# A nanobody against the strand and helix surface of a DUF2249 protein

The surface covered by this nanobody on its target, a DUF2249 domain-containing protein from Burkholderiales, comprised β-strands, an adjacent helix and nearby loops. All structures and outcomes were computed rather than measured, with each mutation's effect inferred from a model's assessment of the predicted interface.

Target sequence: MKPLACETTLALCGLEPPEPMERVLAALRTLAHDAYLRMVIDREPVPLFALLSRGGFEYEVRGPASGRYEIDIWRHG

Starting nanobody: QVQLVESGGGLVQAGGSLRLSCAASGRTSSIYAVGWFRQAPGKEREIVGAIRWRARGRYYADSVRGRVTISRDYAQNTVYLQMNSLKPEDTAVYYCAALVEDTGSLLRFRGGSTYWGQGTQVTVSS

Backbone model:
């Protein structure tokens, strides 16, 4: 279900809105169906989750570890 | 308005696996997320992970990273917690919880918007 390969990792800690959202959405537009995107951020990005669900993405959130969350995002299907 | 019943607990040797079930009944259409929590003797209750009820989002606490998988069966209104590579420190009472308020979060289960099961004991022997 979750792809094995990570296409890229976005380092988003310390960035102010709307930059984390913009970077994630841009990367998702070109995300290959056989890879996942990883984002690393210093808080739970609640507004993003609704967009992911509507856009047909699955995601897994891990953490916090040292104040950081890892979120893996991939296309459903 | 939502009732939860956990099952699948028991005694297992270290390194083993166990699958817990959380069966929901009542107004299940109001559920936004289901979480699994655990409480070991003398410790505070901690979240293990959570899953969105009608979306494809999951959360796993760092303490169980790589060892658990949460899934759901909509036809049976049931959420599962598959635990692998069990350790003695996983010994705890495991509770499922249903959040009936859309907070957007997978991590925060508010007391007034959360229904809890009775718990199921998991004991991991060395």
């Amino acid at each position: 279900m979750k792809p094995l390969a990570c296409e890229t990792t976005l380092a988003l800690c310390g960035l102010e809105p709307p930059e984390p959202m913009e970077r994630v959405l841009a990367a998702l537009r070109t995300l290959a169906h056989d890879a996942y995107l990883r984002m690393v951020i210093d808080r739970e990005p609640v507004p993003l989750f609704a967009l992911l669900s509507r856009g047909g993405f699955e995601y897994e959130v891990r953490g916090p570890a040292s104040g950081r969350y890892e979120i893996d995002i991939w296309r459903h299907g | 308005q939502v009732q939860l019943v956990e099952s699948g607990g028991g005694l297992v040797q270290a390194g083993g696996s166990l699958r817990l079930s959380c069966a929901a009944s009542g107004r299940t259409s109001s559920i936004y997320a289901v979480g699994w929590f655990r409480q070991a003797p003398g410790k505070e209750r901690e979240i293990v992970g959570a899953i969105r009820w009608r979306a494809r989002g999951r959360y796993y606490a760092d303490s169980v990273r790589g060892r658990v998988t949460i899934s759901r069966d909509y036809a049976q209104n049931t959420v599962y917690l598959q635990m692998n590579s069990l350790k003695p420190e996983d010994t705890a009472v495991y509770y499922c919880a249903a959040l009936v308020e859309d907070t957007g979060s997978l991590l925060r289960f508010r007391g007034g918007s959360t229904y809890w099961g009775q718990g199921t004991q998991v004991t991991v022997s060395s």

Residues are numbered sequentially along each chain, without an antibody numbering scheme. In the starting model, CDR2 and the framework following it paired through backbone hydrogen bonds with the target strand carrying Tyr59 and Val61, while CDR3 residues 105–107 gathered around target Glu44. Each round was compared with the parent sequence, the best design up to that point.

## CDR3 and CDR2 around target Tyr59

Round 1 introduced L106F in CDR3, and the variant was predicted to bind far better. Leu106 had made a backbone hydrogen bond to target Glu44. Phe106 kept it and also settled against target Phe49, Tyr59 and Val61, where helix meets strand. The larger aromatic ring probably filled this hydrophobic patch well enough to outweigh the loss of binder Arg52's hydrogen bond to target Tyr59. L106F was carried forward.

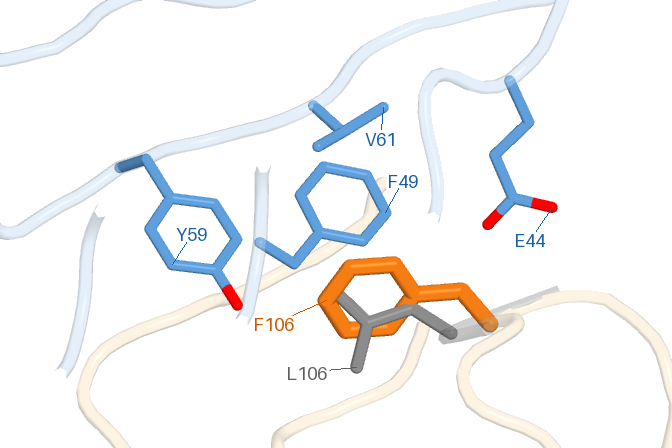
L106F beside target Glu44, Phe49, Tyr59 and Val61, with the old side chain in gray, the new one in orange and target residues in blue. These views use one predicted model apiece and draw its polar contacts as dashes; a bond that most other predictions lack is treated as absent in the text.

In round 2, R52Y in CDR2 made predicted binding far worse. Binder Arg52 had only grazed target Tyr59, yet with tyrosine in its place the nanobody could not be positioned reliably. A rigid ring may fit poorly where a flexible side chain had been, though no dependable contacts were available to support this.

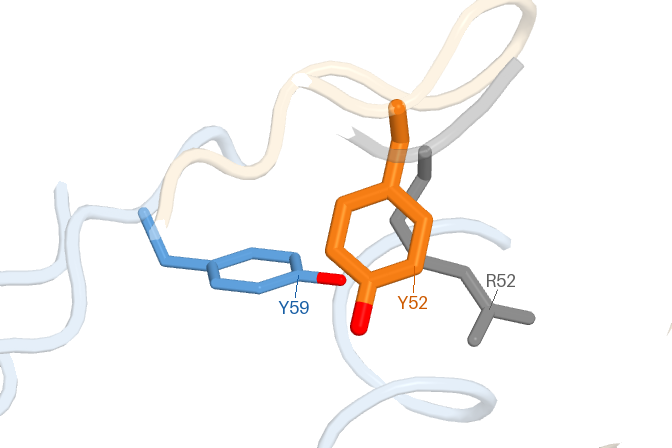
R52Y beside target Tyr59.

Round 3 tested R52M, which was also predicted to bind far worse. Methionine brushed target Tyr59 much as arginine had, but binder Tyr60 lost its backbone hydrogen bond with target Gly63, and binder Asp62 left target Ala65. Since even a flexible replacement fared badly, arginine's charge or polar tip may have helped seat CDR2 and the adjoining framework. Arg52 stayed.

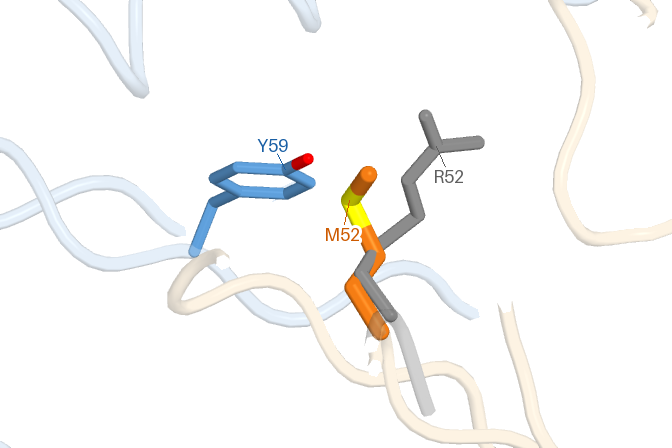
R52M near target Tyr59.

The pair A55G/F106L, in round 4, was predicted to bind worse and was dropped. Restoring leucine removed the packing against target Phe49, Tyr59 and Val61, while glycine in CDR2 gave up a faint contact with target Ser53. Binder Arg52 regained its hydrogen bond, but binder Tyr60 lost its bond with target Gly63. Round 1 pointed to the missing ring as a likely cause, although the glycine's share was not isolated.

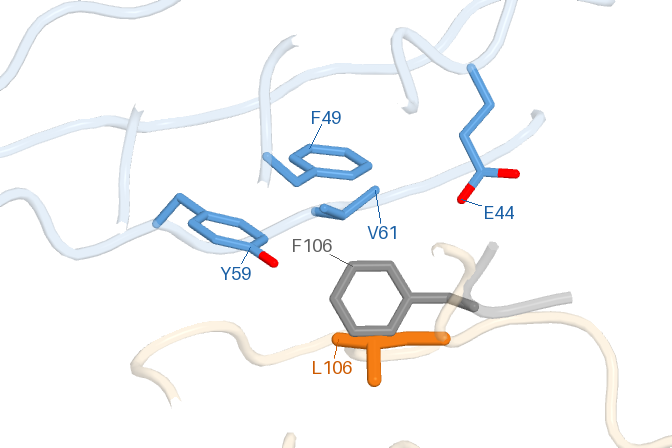
F106L among target Glu44, Phe49, Tyr59 and Val61.

## The target helix and its neighbouring strand

With R54D in round 5, the nanobody was predicted to bind better. This CDR2 position had made no lasting contact as arginine, and as aspartate it lightly touched Ser53 of the target helix. Binder Arg56 gained a hydrogen bond to that serine's backbone, giving up its packing on target Glu58 and its hydrogen bond to target His76. An acidic residue may have eased repulsion within the arginine-rich loop. R54D joined the parent sequence.

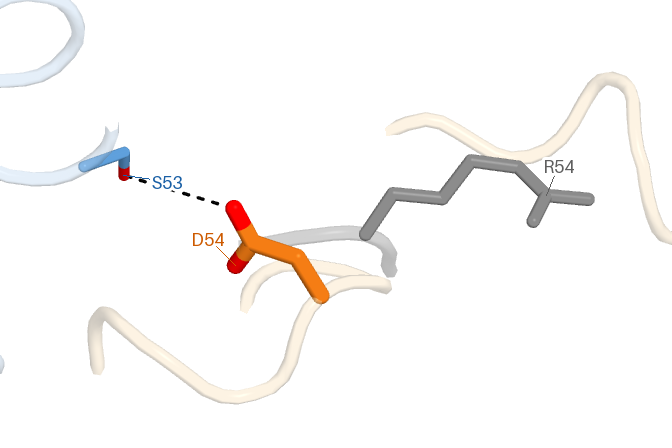
R54D next to target Ser53.

Round 6 combined R58E/F106L, and predicted binding was far worse. In the parent sequence, CDR2 Arg58 paired with the target strand and formed a salt bridge with target Glu58, while binder Phe106 lay against target Phe49 and Tyr59. The variant had no trustworthy placement. Putting a negative charge near Glu58 and removing the ring could both have contributed, and neither change was kept.

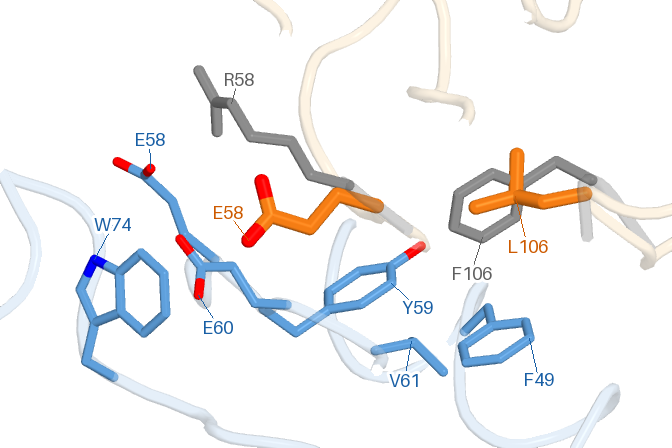
R58E/F106L laid onto the earlier design's pose, with target Phe49, Glu58, Tyr59, Glu60, Val61 and Trp74.

In round 7, the CDR3 pair G104H/R108G was predicted to bind better. Gly104 had skimmed target Val46 and Phe49, whereas His104 rested on Ala50 of the same helix. Position 108 made no steady target contact before or after. Binder Arg56 returned from target Ser53 to Glu58, and binder Leu107 lost its packing on target Tyr69. Added helix contact or altered loop flexibility might explain the gain, but the mutations were not separated. Both were carried forward.

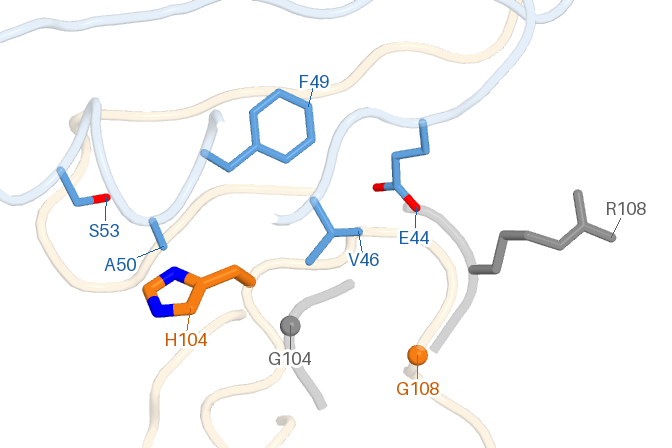
G104H/R108G with target Glu44, Val46, Phe49, Ala50 and Ser53.

## CDR3 beside target Glu44 and Tyr69

L107V, in round 8, left predicted binding about the same. Valine lay against target Glu44 just as leucine had, suggesting that a shorter aliphatic side chain was enough for this contact. The parent sequence retained leucine.

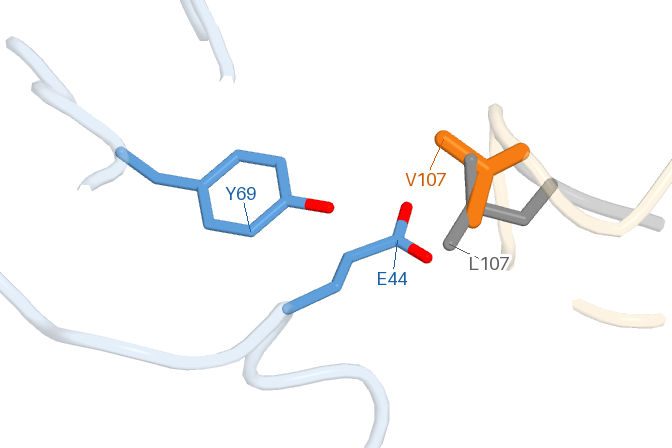
L107V beside target Glu44 and Tyr69.

Round 9 placed L107W at the same site, and this variant was predicted to bind far worse. Tryptophan reached beyond target Glu44 to Val61 and Tyr69. Elsewhere, however, binder His104 left target Ala50, binder Asp62 left target Ala65, and binder Arg56 traded target Glu58 for Ser53. Accommodating the bulky indole may have shifted the nanobody, so that local gains came at the expense of the wider interface. The mutation was discarded.

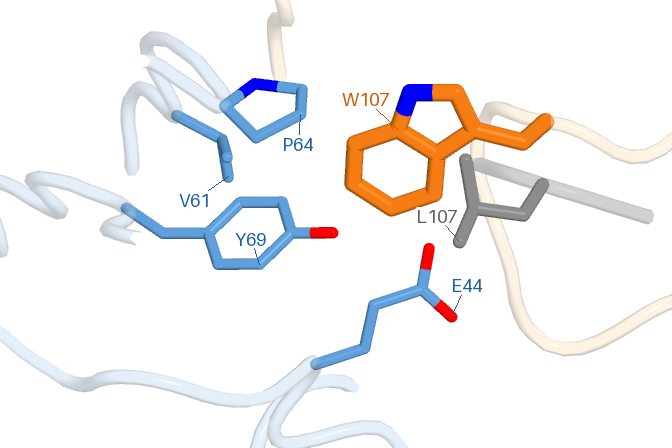
L107W among target Glu44, Val61, Pro64 and Tyr69.

## The interface rim and the paired strand

For G112P in round 10, predicted binding was essentially unchanged. Neither glycine nor proline at this CDR3 position held a contact with the target. The loop apparently tolerated proline's restricted backbone without benefiting from it, and glycine remained.

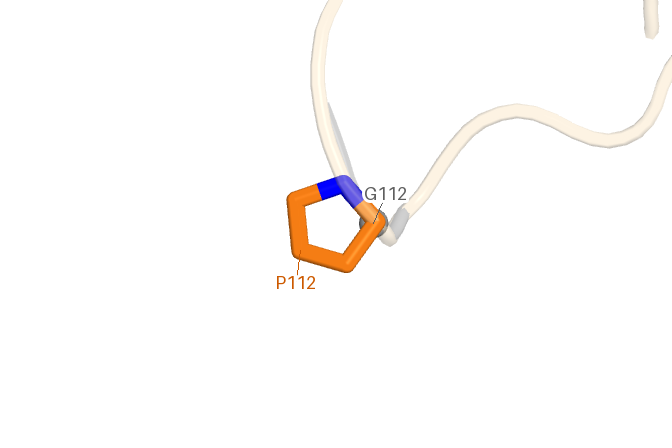
G112P, with no target residue close enough to be drawn.

Round 11 made A55V in CDR2, with little effect on predicted binding. Both side chains only brushed target Glu58, so valine's extra methyl groups seemed to find no surface to bury. The neighbouring binder Arg56 stopped packing on that glutamate, at no evident cost. Alanine was retained.

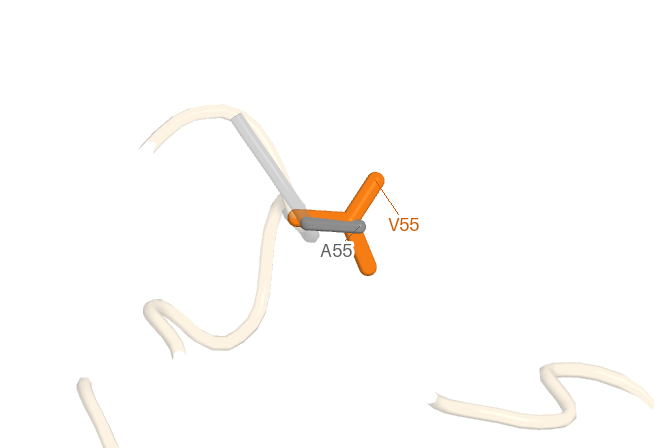
A55V, with no target residue near enough to appear.

The round 12 variant, R58Y/L107K, was predicted to bind far worse and was set aside. Binder Tyr58 preserved the backbone bonds with target Tyr59 and Val61 and added packing on target Glu60. Binder Lys107 stayed against target Glu44 and gained a hydrogen bond to target Tyr69. These contacts did not explain the decline. Removing a positive charge beside an acidic strand, or partly burying one at position 107, might have been costly.

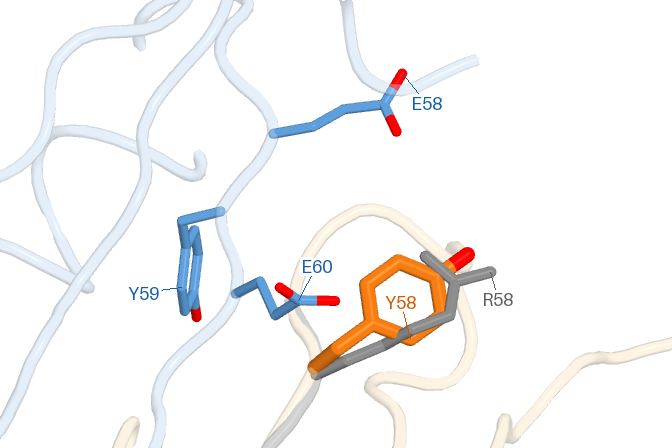
R58Y alongside target Glu58, Tyr59 and Glu60.

## CDR3 between target Glu44 and the helix

In round 13, S105L gave far worse predicted binding. Binder Ser105 had hydrogen-bonded to target Glu44, whereas leucine, which has no hydroxyl, merely grazed target Tyr59. Binder Phe106 also lost its backbone bond to Glu44. New contacts from binder Arg52 to target Ser53 and Tyr59, and from binder His104 to target Val46, did not compensate. The small polar serine, which was kept, probably anchored this stretch of CDR3.

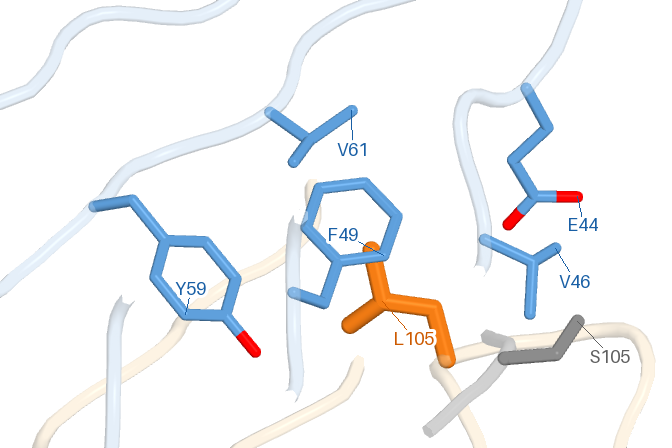
S105L with target Glu44, Val46, Phe49, Tyr59 and Val61.

Round 14 paired L99P/H104G in CDR3, and the variant was predicted to bind about as well as the parent sequence. Position 99 had no stable target contact in either form. Returning to Gly104 replaced the packing on target Ala50 with faint contacts to Val46 and Phe49, while binder Arg56 regained its bond to target Ser53. His104 thus appeared dispensable, at least alongside Pro99, which cautioned against crediting it alone for round 7. The pair was not adopted.

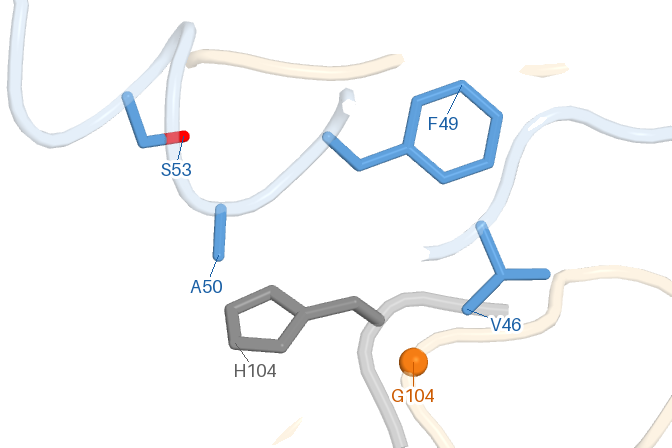
H104G beside target Val46, Phe49, Ala50 and Ser53.

R52K/S105Y followed in round 15 and was predicted to bind far worse. Binder Lys52 conserved the positive charge and the marginal contact with target Tyr59. Binder Tyr105 leaned on target Val46 instead of bonding to Glu44, presumably because its hydroxyl sat too far from the backbone to stand in for serine's. Both positions had been sensitive to single mutations, so either could have contributed, and both were left as they were.

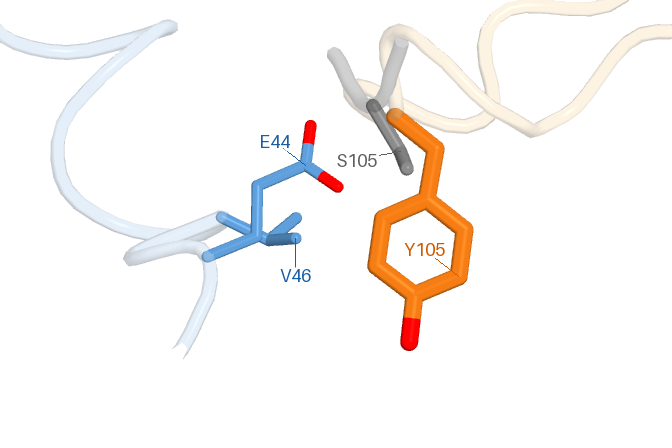
S105Y near target Glu44 and Val46.

## The flanks at target Tyr69 and Glu58

Round 16 introduced L107F, and predicted binding hardly moved. Phenylalanine kept leucine's contact with target Glu44 and added Tyr69, while binder Arg56 gained a hydrogen bond to the backbone of target Ser53. Unlike tryptophan, the smaller ring cost no contacts elsewhere, suggesting a limit on size rather than on aromatic character. Leucine was kept.

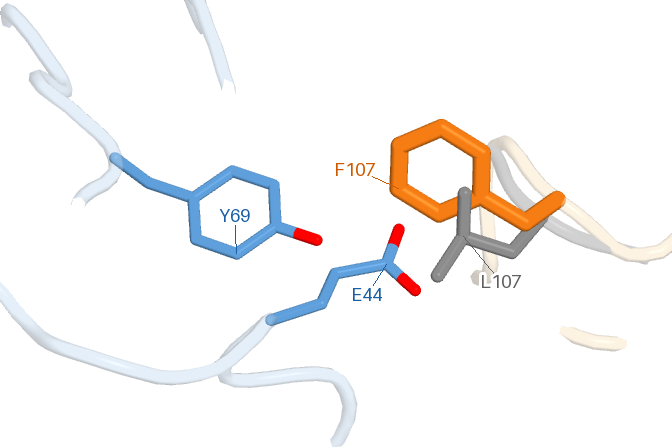
L107F next to target Glu44 and Tyr69.

With A55I/L107I in round 17, the nanobody was predicted to bind much as before. Binder Ile55, like alanine, scarcely reached target Glu58. Binder Ile107 still rested on target Glu44, adding a backbone hydrogen bond to it and packing against target Tyr69. These additions brought no clear advantage, and the parent sequence stood.

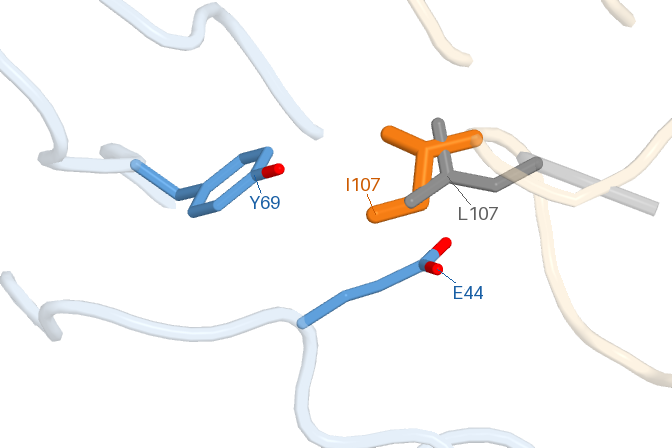
L107I with target Glu44 and Tyr69.

In round 18, A55M made no appreciable difference to predicted binding and was not retained. Despite its length, methionine had the same glancing contact with target Glu58 as alanine, consistent with a CDR2 position facing mostly toward solvent.

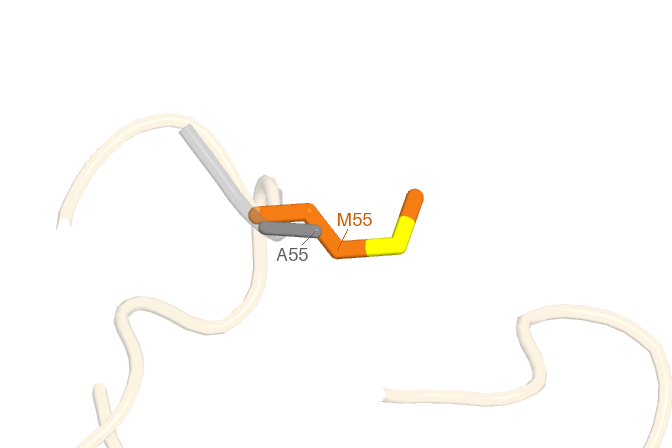
A55M, with no target residue within drawing distance.

## The interface as a whole

The best design emerged from round 7 and carried R54D/G104H/L106F/R108G. It was predicted to bind far better than the starting nanobody, with a confidently modelled interface.

Final sequence: QVQLVESGGGLVQAGGSLRLSCAASGRTSSIYAVGWFRQAPGKEREIVGAIRWDARGRYYADSVRGRVTISRDYAQNTVYLQMNSLKPEDTAVYYCAALVEDTHSFLGFRGGSTYWGQGTQVTVSS

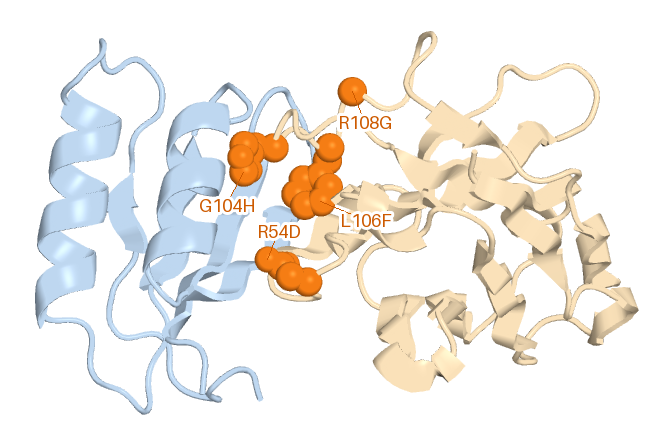
The final complex, with the target in pale blue, the binder in pale orange and side chains that differ from the start as orange spheres.

The predictions favored a binder whose Arg56, Arg58 and Tyr60 paired through their backbones with target Tyr59, Val61 and Gly63. Binder Tyr59 and Asp62 added packing along this stretch, and binder Arg65 formed a salt bridge with target Glu70. The clearest gain came from phenylalanine at binder position 106, covering target Phe49, Tyr59 and Val61, next to a small hydrogen-bonding Ser105 at target Glu44. In CDR2, arginine was preferred at 52 despite its scant direct contact, and aspartate over arginine at 54. Binder His104 and Gly108 were favored as a pair.

Binder position 107 accepted hydrophobic side chains from valine to phenylalanine, while larger hydrophobic residues at 55 offered nothing. The predictions argued against tryptophan at 107, bulky replacements for Ser105, tyrosine or methionine at 52, and loss of the Phe106 ring. Replacing binder Arg58 also looked unfavorable, although it was only tested alongside other mutations.